# Mutating a nanobody against a GNAT acetyltransferase

The target, a GNAT family acetyltransferase from Auraticoccus monumenti: MLASRDGQVVGWAAVAPRSELPIARSRTIPVLDDLPVWSVWCIRVRPGHRGQGVSHALLEGATAYAYEQGAPAVEGYPVDNQGQRVDLTMAFVGTRALFEAHGFVVAAPTSSVSNGFPRVLVRHHPDGGGAG

The starting nanobody: EVQLVESGGGTVQPGGSLRLSCEVSGTTFSPIGMGWDRQAPGKQRELVATIIEGTIILYADSVKGRFAISRDKDKNTVYLEMNNLKPEDTAVYYCDVLLLNYEDLDFGESWGQGTQVTVSS

In silico complex, binder last:
């Protein structure tokens, strides 16, 4: 999923079936169940384009794309920064707050850490997305 | 320990060509995105070209049709062939690498020292 402004790419997001990713070899990010979920595993906003809602648009588009491809649910593995500031240039995995703003709900802890913060497993379900 | 070895810069006349290269070493992470940014004096750094996972290729509009990015996966090397160079292409060109640890889906980013490209009449 790409985001463009004035013919210039300003960011991108990577989303794929979890089973096709090497995450199945991860010992720090658990598998919750047998659902063939899709994972949003990278959100990148180019320098100079941050703070303008690009990451929100990328997450929304990646989630919609996964459902268009037949995903039963979508996962992410953001940092849980607990309201503390995170350097956006280093938050390629996203934040819990970003994902929760788009209807994702924390479904499990992980033992993975990024940028000094623990990562959580979040899920979005097609009919379970809610405001707030 | 990530090392980026950049080469290929220099001075050329308008209409000339240069080939930049960047080799990534010193890491067990996978370089899933490789490309080039540039910064001209007094301007912001801007994307020139990037290749993501070896299949997605992106160019700035200002270089489309003139520049070609490619990657040699066996050497973790990215190349930028710059043709029909113009004075506005004058800038420091920085190799940009997005690294992925597949075990944890965690990311790093590394930038080269930069190489000067000068297009002067």
């Amino acid at each position: 999923m790409l985001a463009s402004r004035d013919g210039q790419v300003v960011g991108w997001a990577a989303v794929a079936p979890r089973s096709e990713l090497p995450i199945a070899r991860s010992r720090t990010i658990p598998v919750l169940d047998d659902l063939p979920v899709w994972s949003v595993w990278c959100i990148r906003v180019r320098p100079g384009h941050r703070g303008q809602g690009v990451s929100h648009a990328l997450l929304e588009g990646a989630t919609a794309y996964a459902y268009e491809q037949g995903a039963p649910a979508v996962e992410g593995y953001p940092v849980d920064n607990q309201g503390q500031r995170v350097d956006l240039t280093m938050a390629f995995v996203g934040t819990r707050a970003l994902f929760e703003a788009h209807g994702f709900v924390v479904a499990a802890p992980t033992s993975s850490v990024s940028n000094g913060f623990p990562r959580v497993l979040v899920r979005h379900h097609p009919d379970g997305g809610g405001a707030g | 320990e990530v090392q980026l070895v950049e080469s290929g810069g220099g001075t050329v006349q308008p209409g000339g060509s240069l080939r930049l290269s960047c080799e990534v070493s010193g890491t067990t992470f996978s370089p899933i995105g490789m490309g080039w940014d540039r910064q001209a004096p007094g301007k912001q750094r801007e994307l020139v070209a990037t290749i993501i996972e070896g299949t997605i290729i992106l160019y700035a509009d200002s270089v489309k049709g003139r520049f070609a990015i490619s990657r040699d996966k066996d050497k973790n090397t990215v190349y930028l062939e710059m043709n029909n160079l113009k004075p506005e292409d004058t800038a420091v060109y920085y190799c940009d690498v997005l690294l992925l640890n597949y075990e944890d889906l965690d990311f790093g980013e590394s930038w080269g020292q930069g190489t000067q490209v000068t297009v002067s009449s």

Numbering runs sequentially along each chain. The target site combines hydrophobic residues (Trp12, Ile23, Trp41, Phe92) with arginines (Arg44, Arg46, Arg119), which the nanobody meets mainly through its CDR3 loop. Every structure and binding verdict here is computed, not measured. Each mutant is built from the incumbent, the best design so far, and compared with it.

## Leu98 to Gln, Tyr102 to Leu, Glu109 to Asp

Q: Would dropping this mutant mean missing a better binder?

A: No, predicted binding declines. In the incumbent, these CDR3 residues touch target Trp12, Phe92 and Pro22, and Glu109 pairs with target Arg44. The mutant has no reliable pose, so the cause is unclear.

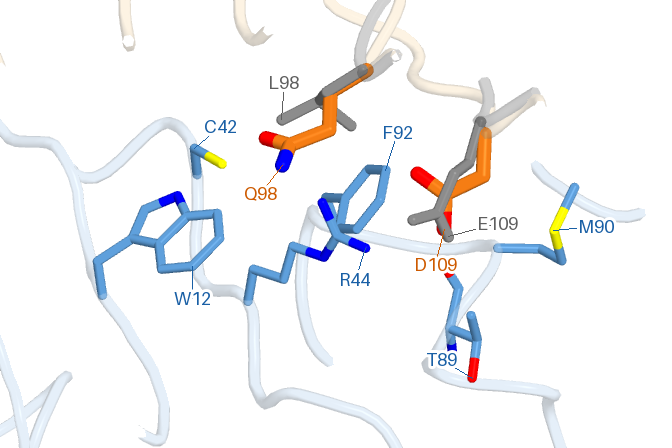
Leu98 to Gln and Glu109 to Asp near target Trp12, Arg44 and Phe92, with old side chains gray, new ones orange and target residues blue. Each close-up shows one of several predicted models, with close polar atoms joined by dashes; the text follows the consensus of the predictions, so the two can differ.

## Glu103 to Tyr, Phe107 to Lys

Q: Where does this mutant stand against the incumbent?

A: Behind it in predicted binding. Glu103 only grazes target Ser26, but Phe107 nestles against target Trp41, Cys42, Phe92 and Val93. No dependable pose emerges; a charged lysine plausibly suits that hydrophobic patch poorly.

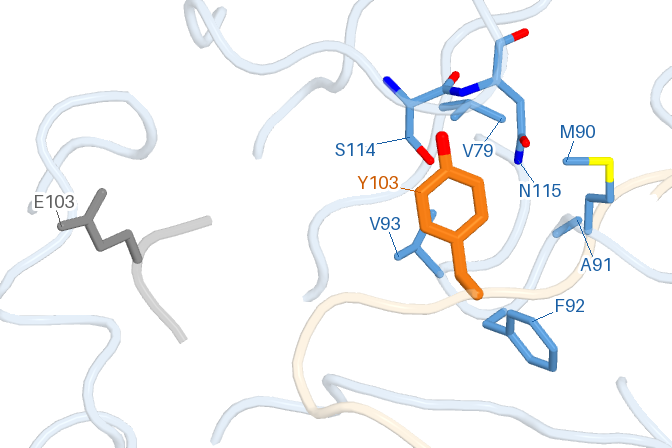
Glu103 to Tyr, overlaid on the incumbent's pose, with target Phe92, Val93 and Ser114.

## Leu100 to Lys, Phe107 to Ile, Glu109 to Gln

Q: How would you characterise the effect on binding?

A: Unfavourable, by prediction. The mutations put a charge where Leu100 meets target Trp41, remove the ring at 107 and neutralise a partner of target Arg44. With the pose uncertain, any could be responsible.

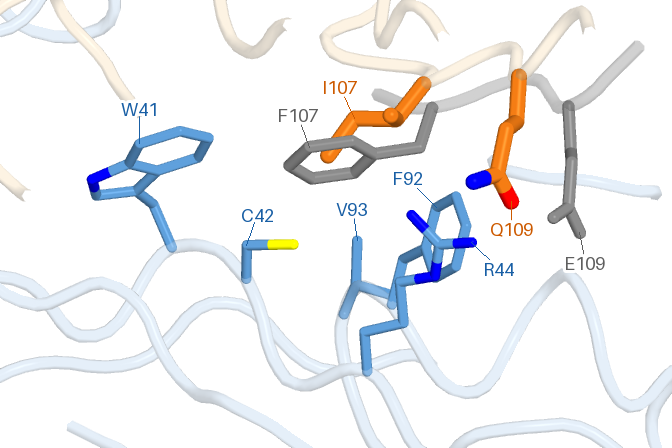
Phe107 to Ile and Glu109 to Gln near target Trp41, Arg44 and Phe92.

## Tyr102 to Trp, Glu103 to Asp

Q: Would I regret ordering this mutant?

A: No, predicted binding improves greatly. Tyr102 touches only target Pro22, whereas the broader tryptophan also covers Leu21, Ile23 and Trp41. Asp103 rests on target Arg27 and forms backbone-mediated hydrogen bonds along Ser26 to Thr28, a loop that glutamate only brushes. Either mutation may drive the gain; both carry forward.

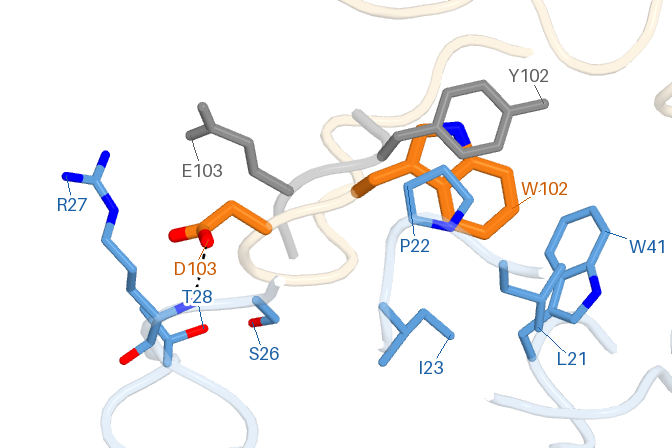
Tyr102 to Trp and Glu103 to Asp near target Pro22, Ile23, Arg27 and Trp41.

## Leu58 to Arg, Gly108 to Leu

Q: Do these mutations impair binding?

A: Yes, in the prediction. In CDR2, Arg58 keeps leucine's contact with target Leu2 but loses Trp12. Leu108, like glycine, scarcely reaches target Thr89, while its neighbour Phe107 leaves target Trp41. Lost aromatic packing may explain the decline.

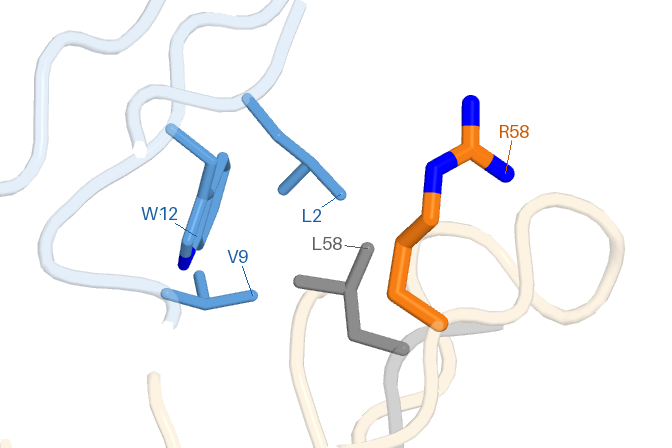
Leu58 to Arg near target Leu2, Val9 and Trp12.

## Leu105 to Ile, Asp106 to Leu

Q: Would skipping this mutant cost me a better binder?

A: No, predicted binding falls sharply. Leu105 lies against target Ile23 and Tyr77, and Asp106 hydrogen-bonds to target Ser114. The mutant cannot be placed reliably; altered branching at 105 and lost polarity at 106 are both suspects.

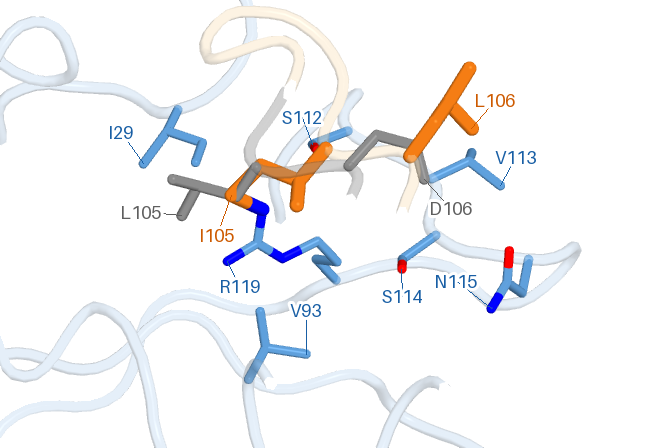
Leu105 to Ile and Asp106 to Leu near target Ser114 and Arg119.

## Trp102 to Tyr, Phe107 to Tyr

Q: How does this mutant rank against the incumbent?

A: Far behind in predicted binding, with no trustworthy pose. It surrenders tryptophan's broad contact around target Pro22 and adds a hydroxyl to the ring beside target Phe92 and Val93. Either could hurt.

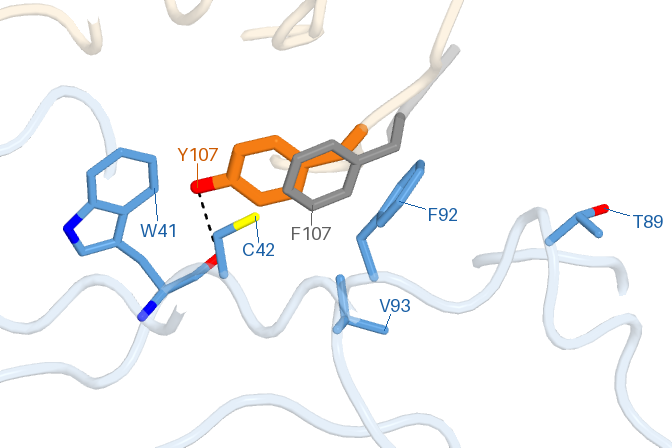
Phe107 to Tyr near target Trp41, Phe92 and Val93.

## Ile56 to Thr, Asp104 to Thr, Asp106 to Asn

Q: What is the effect on binding?

A: Favourable: predicted binding improves. Position 56 makes no lasting contact either way, and Thr104 preserves backbone hydrogen bonds to target Ser112 and Arg119. Asn106 trades a hydrogen bond with target Ser114 for bonds to Arg119 and the Val113 backbone, perhaps because its amide can donate as well as accept. All three carry forward.

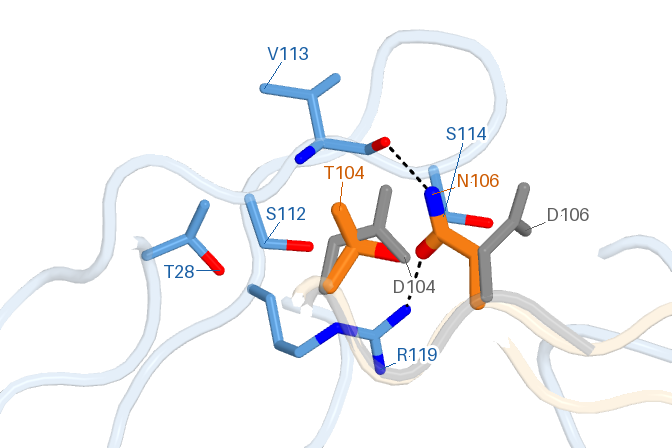
Asp104 to Thr and Asp106 to Asn near target Ser112, Val113 and Arg119.

## Ile52 to Glu, Leu58 to Val

Q: Is this an order I'd regret?

A: Probably; predicted binding worsens. Glu52, in CDR2, stays on target Trp12 and gains a salt bridge to Arg44. However, Val58 loses target Leu2 and binder Leu98 leaves Trp12. The new bridge apparently cannot compensate.

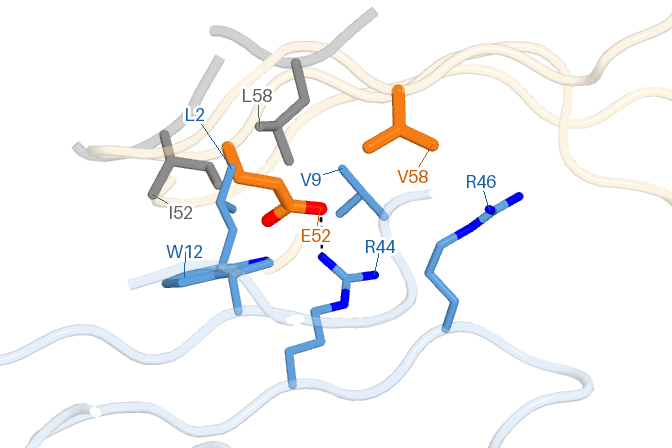
Ile52 to Glu and Leu58 to Val near target Leu2, Trp12 and Arg44.

## Gly33 to Glu, Leu58 to Val, Leu100 to Val

Q: Does this combination impair binding?

A: No, predicted binding improves. Where CDR1 glycine makes no stable contact, Glu33 hydrogen-bonds to target Trp12 and forms salt bridges with Arg44 and Arg46. Val58 shifts from target Leu2 to Val9, and Val100 releases target Trp41. Glutamate is the likeliest contributor, though untested alone. All three carry forward.

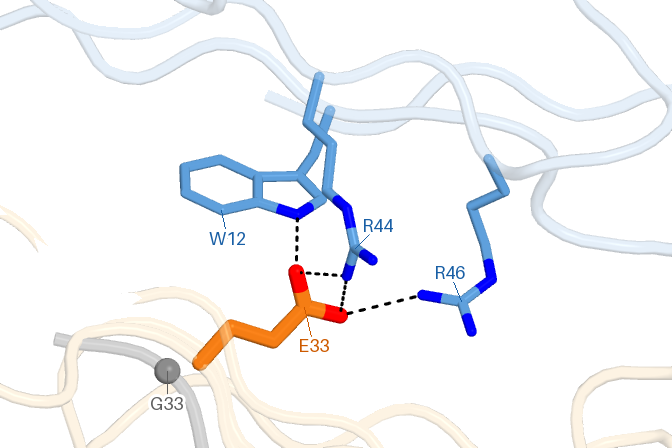
Gly33 to Glu near target Trp12, Arg44 and Arg46.

## Glu33 to Asp, Ile52 to Thr, Trp102 to Leu

Q: If I drop this mutant, do I miss a better binder?

A: No, predicted binding declines steeply. The shorter Asp33 keeps target Arg44 but misses Arg46, while Thr52 still touches target Trp12. Leu102 retains Pro22 but loses Ile23 and Trp41 on the target, and binder Asp103 loosens its hold. Reduced reach probably matters.

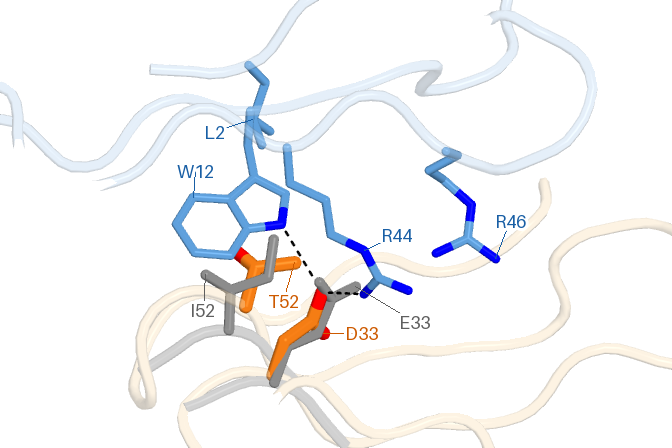
Glu33 to Asp and Ile52 to Thr near target Trp12, Arg44 and Arg46.

## Ile32 to Phe, Ile52 to Glu, Asn106 to Met

Q: Where does this mutant fall relative to the incumbent?

A: Far behind in predicted binding. Phe32 adds target Cys42 to its Trp41 contact, but Glu52 leaves target Trp12, and Met106 merely leans on target Ser114 without asparagine's hydrogen bonds. Binder Glu33 also loses target Arg46.

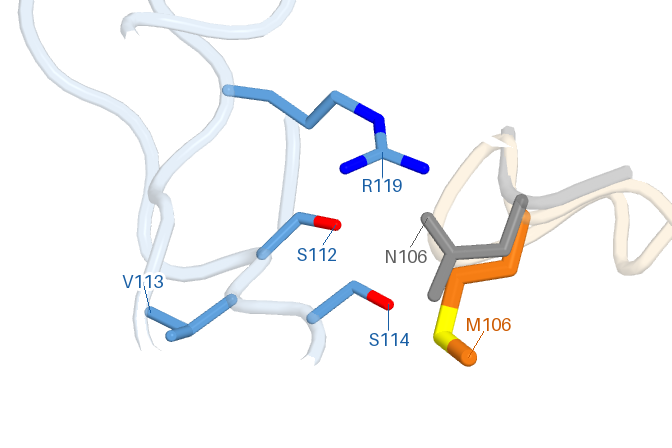
Asn106 to Met near target Val113, Ser114 and Arg119.

## Val100 to Ile, Thr104 to Asp, Asn106 to Asp

Q: How do these mutations affect binding?

A: Unfavourably, by prediction. Ile100 regains target Trp41, and Asp104 keeps its backbone bonds. Asp106 bonds to target Ser114 and pairs with Arg119 but loses the Val113 backbone. Despite the nearby arginine, this stretch seems to prefer neutral side chains.

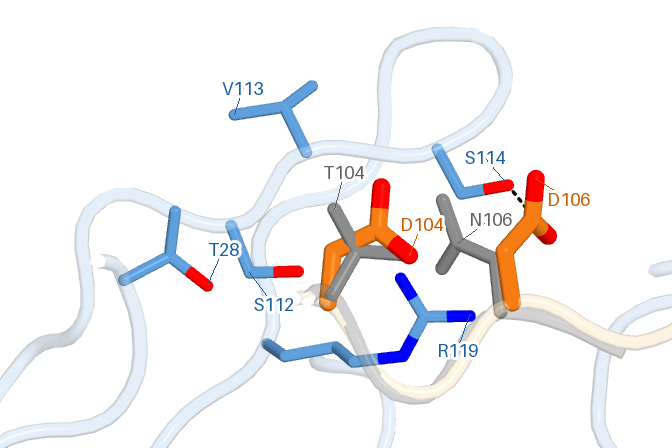
Thr104 to Asp and Asn106 to Asp near target Val113, Ser114 and Arg119.

## Ile52 to Val, Asp103 to Tyr, Phe107 to Leu

Q: Would ordering this one be a mistake?

A: Probably; predicted binding is much worse. Val52 keeps target Trp12, but Tyr103 forfeits aspartate's hydrogen bonds to the target loop around Arg27. Leu107 holds target Cys42 and Phe92 while losing Trp41 and Val93, suggesting that hydrophobicity alone is insufficient there.

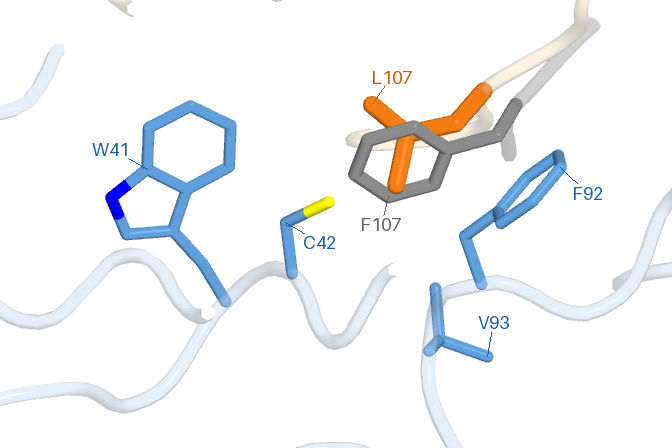
Phe107 to Leu near target Trp41, Cys42, Phe92 and Val93.

## Asp96 to Gly, Leu98 to Thr, Trp102 to Phe

Q: Is binding impaired in this mutant?

A: No, predicted binding is about the same. Phe102 preserves tryptophan's contacts with target Pro22, Ile23 and Trp41. Gly96 loses salt bridges to target Arg44 and Arg46, and Thr98 keeps only target Phe92. The contacts do not explain why those losses are tolerated. The incumbent stays.

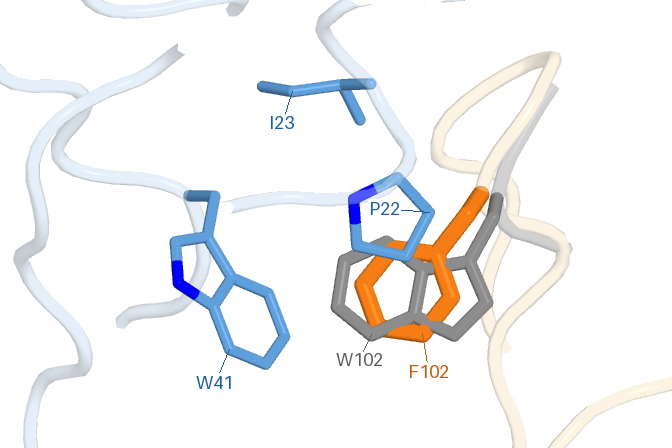
Trp102 to Phe near target Pro22, Ile23 and Trp41.

## Ile32 to Leu, Ile52 to Met, Leu105 to Trp

Q: Would leaving this mutant out forfeit a better binder?

A: No, predicted binding drops heavily. Leu32 and Met52 retain target Trp41 and Trp12, respectively. Trp105 keeps target Ile23 but swaps packing against Tyr77 and Arg119 for Ile29 and Trp41. Its bulk may displace binder Trp102, which loses target Ile23.

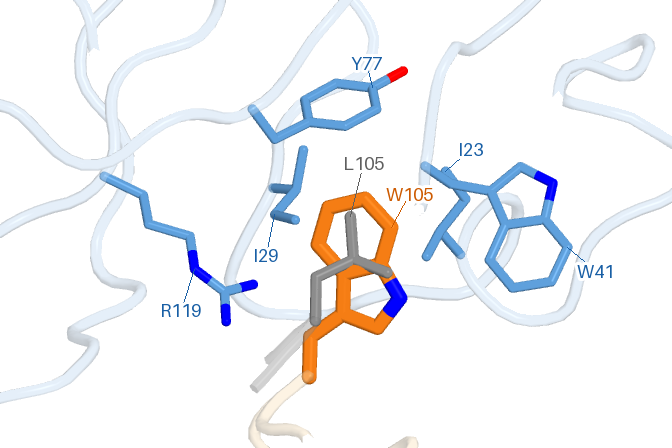
Leu105 to Trp near target Ile23, Trp41 and Tyr77.

## Glu53 to Leu, Val58 to Gly, Asn106 to Asp

Q: How does this mutant compare with the incumbent?

A: It trails in predicted binding. Leu53 touches target Trp41 as glutamate does, while Gly58 nearly loses target Val9. Asp106 again pairs with target Arg119 but lacks the bond to Val113. Either loss could contribute.

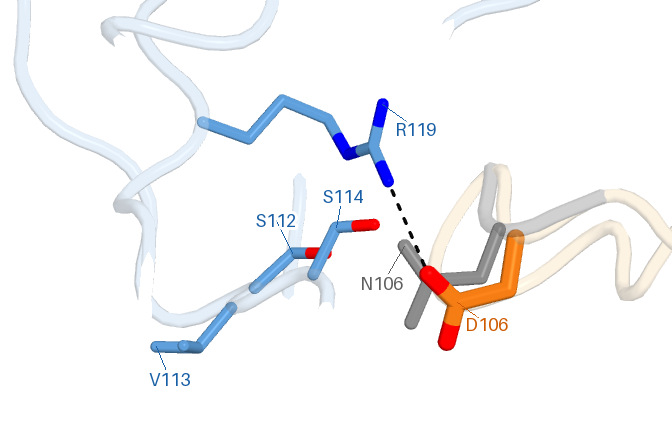
Asn106 to Asp near target Val113 and Arg119.

## The resulting design

The best design overall has Glu33, Thr56, Val58, Val100, Trp102, Asp103, Thr104 and Asn106. Its predicted binding far exceeds the starting nanobody's, with moderate confidence in the modelled interface.

Its sequence: EVQLVESGGGTVQPGGSLRLSCEVSGTTFSPIEMGWDRQAPGKQRELVATIIEGTTIVYADSVKGRFAISRDKDKNTVYLEMNNLKPEDTAVYYCDVLLVNWDTLNFGESWGQGTQVTVSS

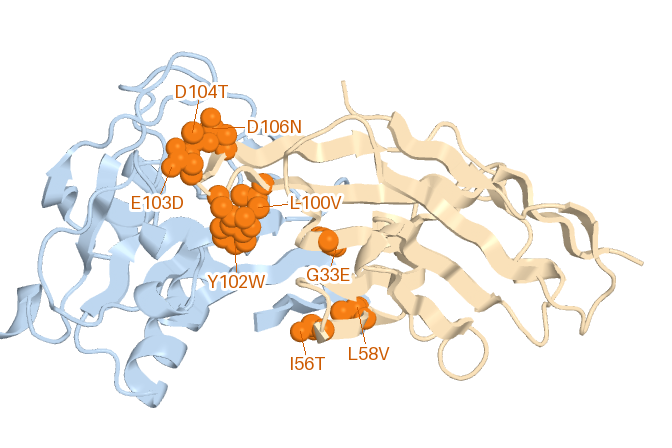
The final complex, target pale blue and binder pale orange, with side chains that differ from the start as orange spheres.

## What this target wants

Because mutations come in groups, individual preferences are inferences. The predictions favour a hydrophobic CDR3 core: Trp or perhaps Phe at 102 over target Pro22, Ile23 and Trp41, Leu105 against target Ile23 and Tyr77, and Phe107 beside target Phe92 and Val93. In CDR2, they favour Ile52 on target Trp12 and a hydrophobic residue at 58.

Among polar binder residues, they favour a long acid at 33 reaching target Arg44 and Arg46, Asp103 at the target's Arg27 loop, and neutral Thr104 and Asn106 near target Arg119.

They argue against replacing Phe107 or Leu105, putting leucine at 102, or placing a hydrophobic residue at 106. Nor do they reward every salt bridge: mutants that gain one through Glu52 or Asp106 still fall behind.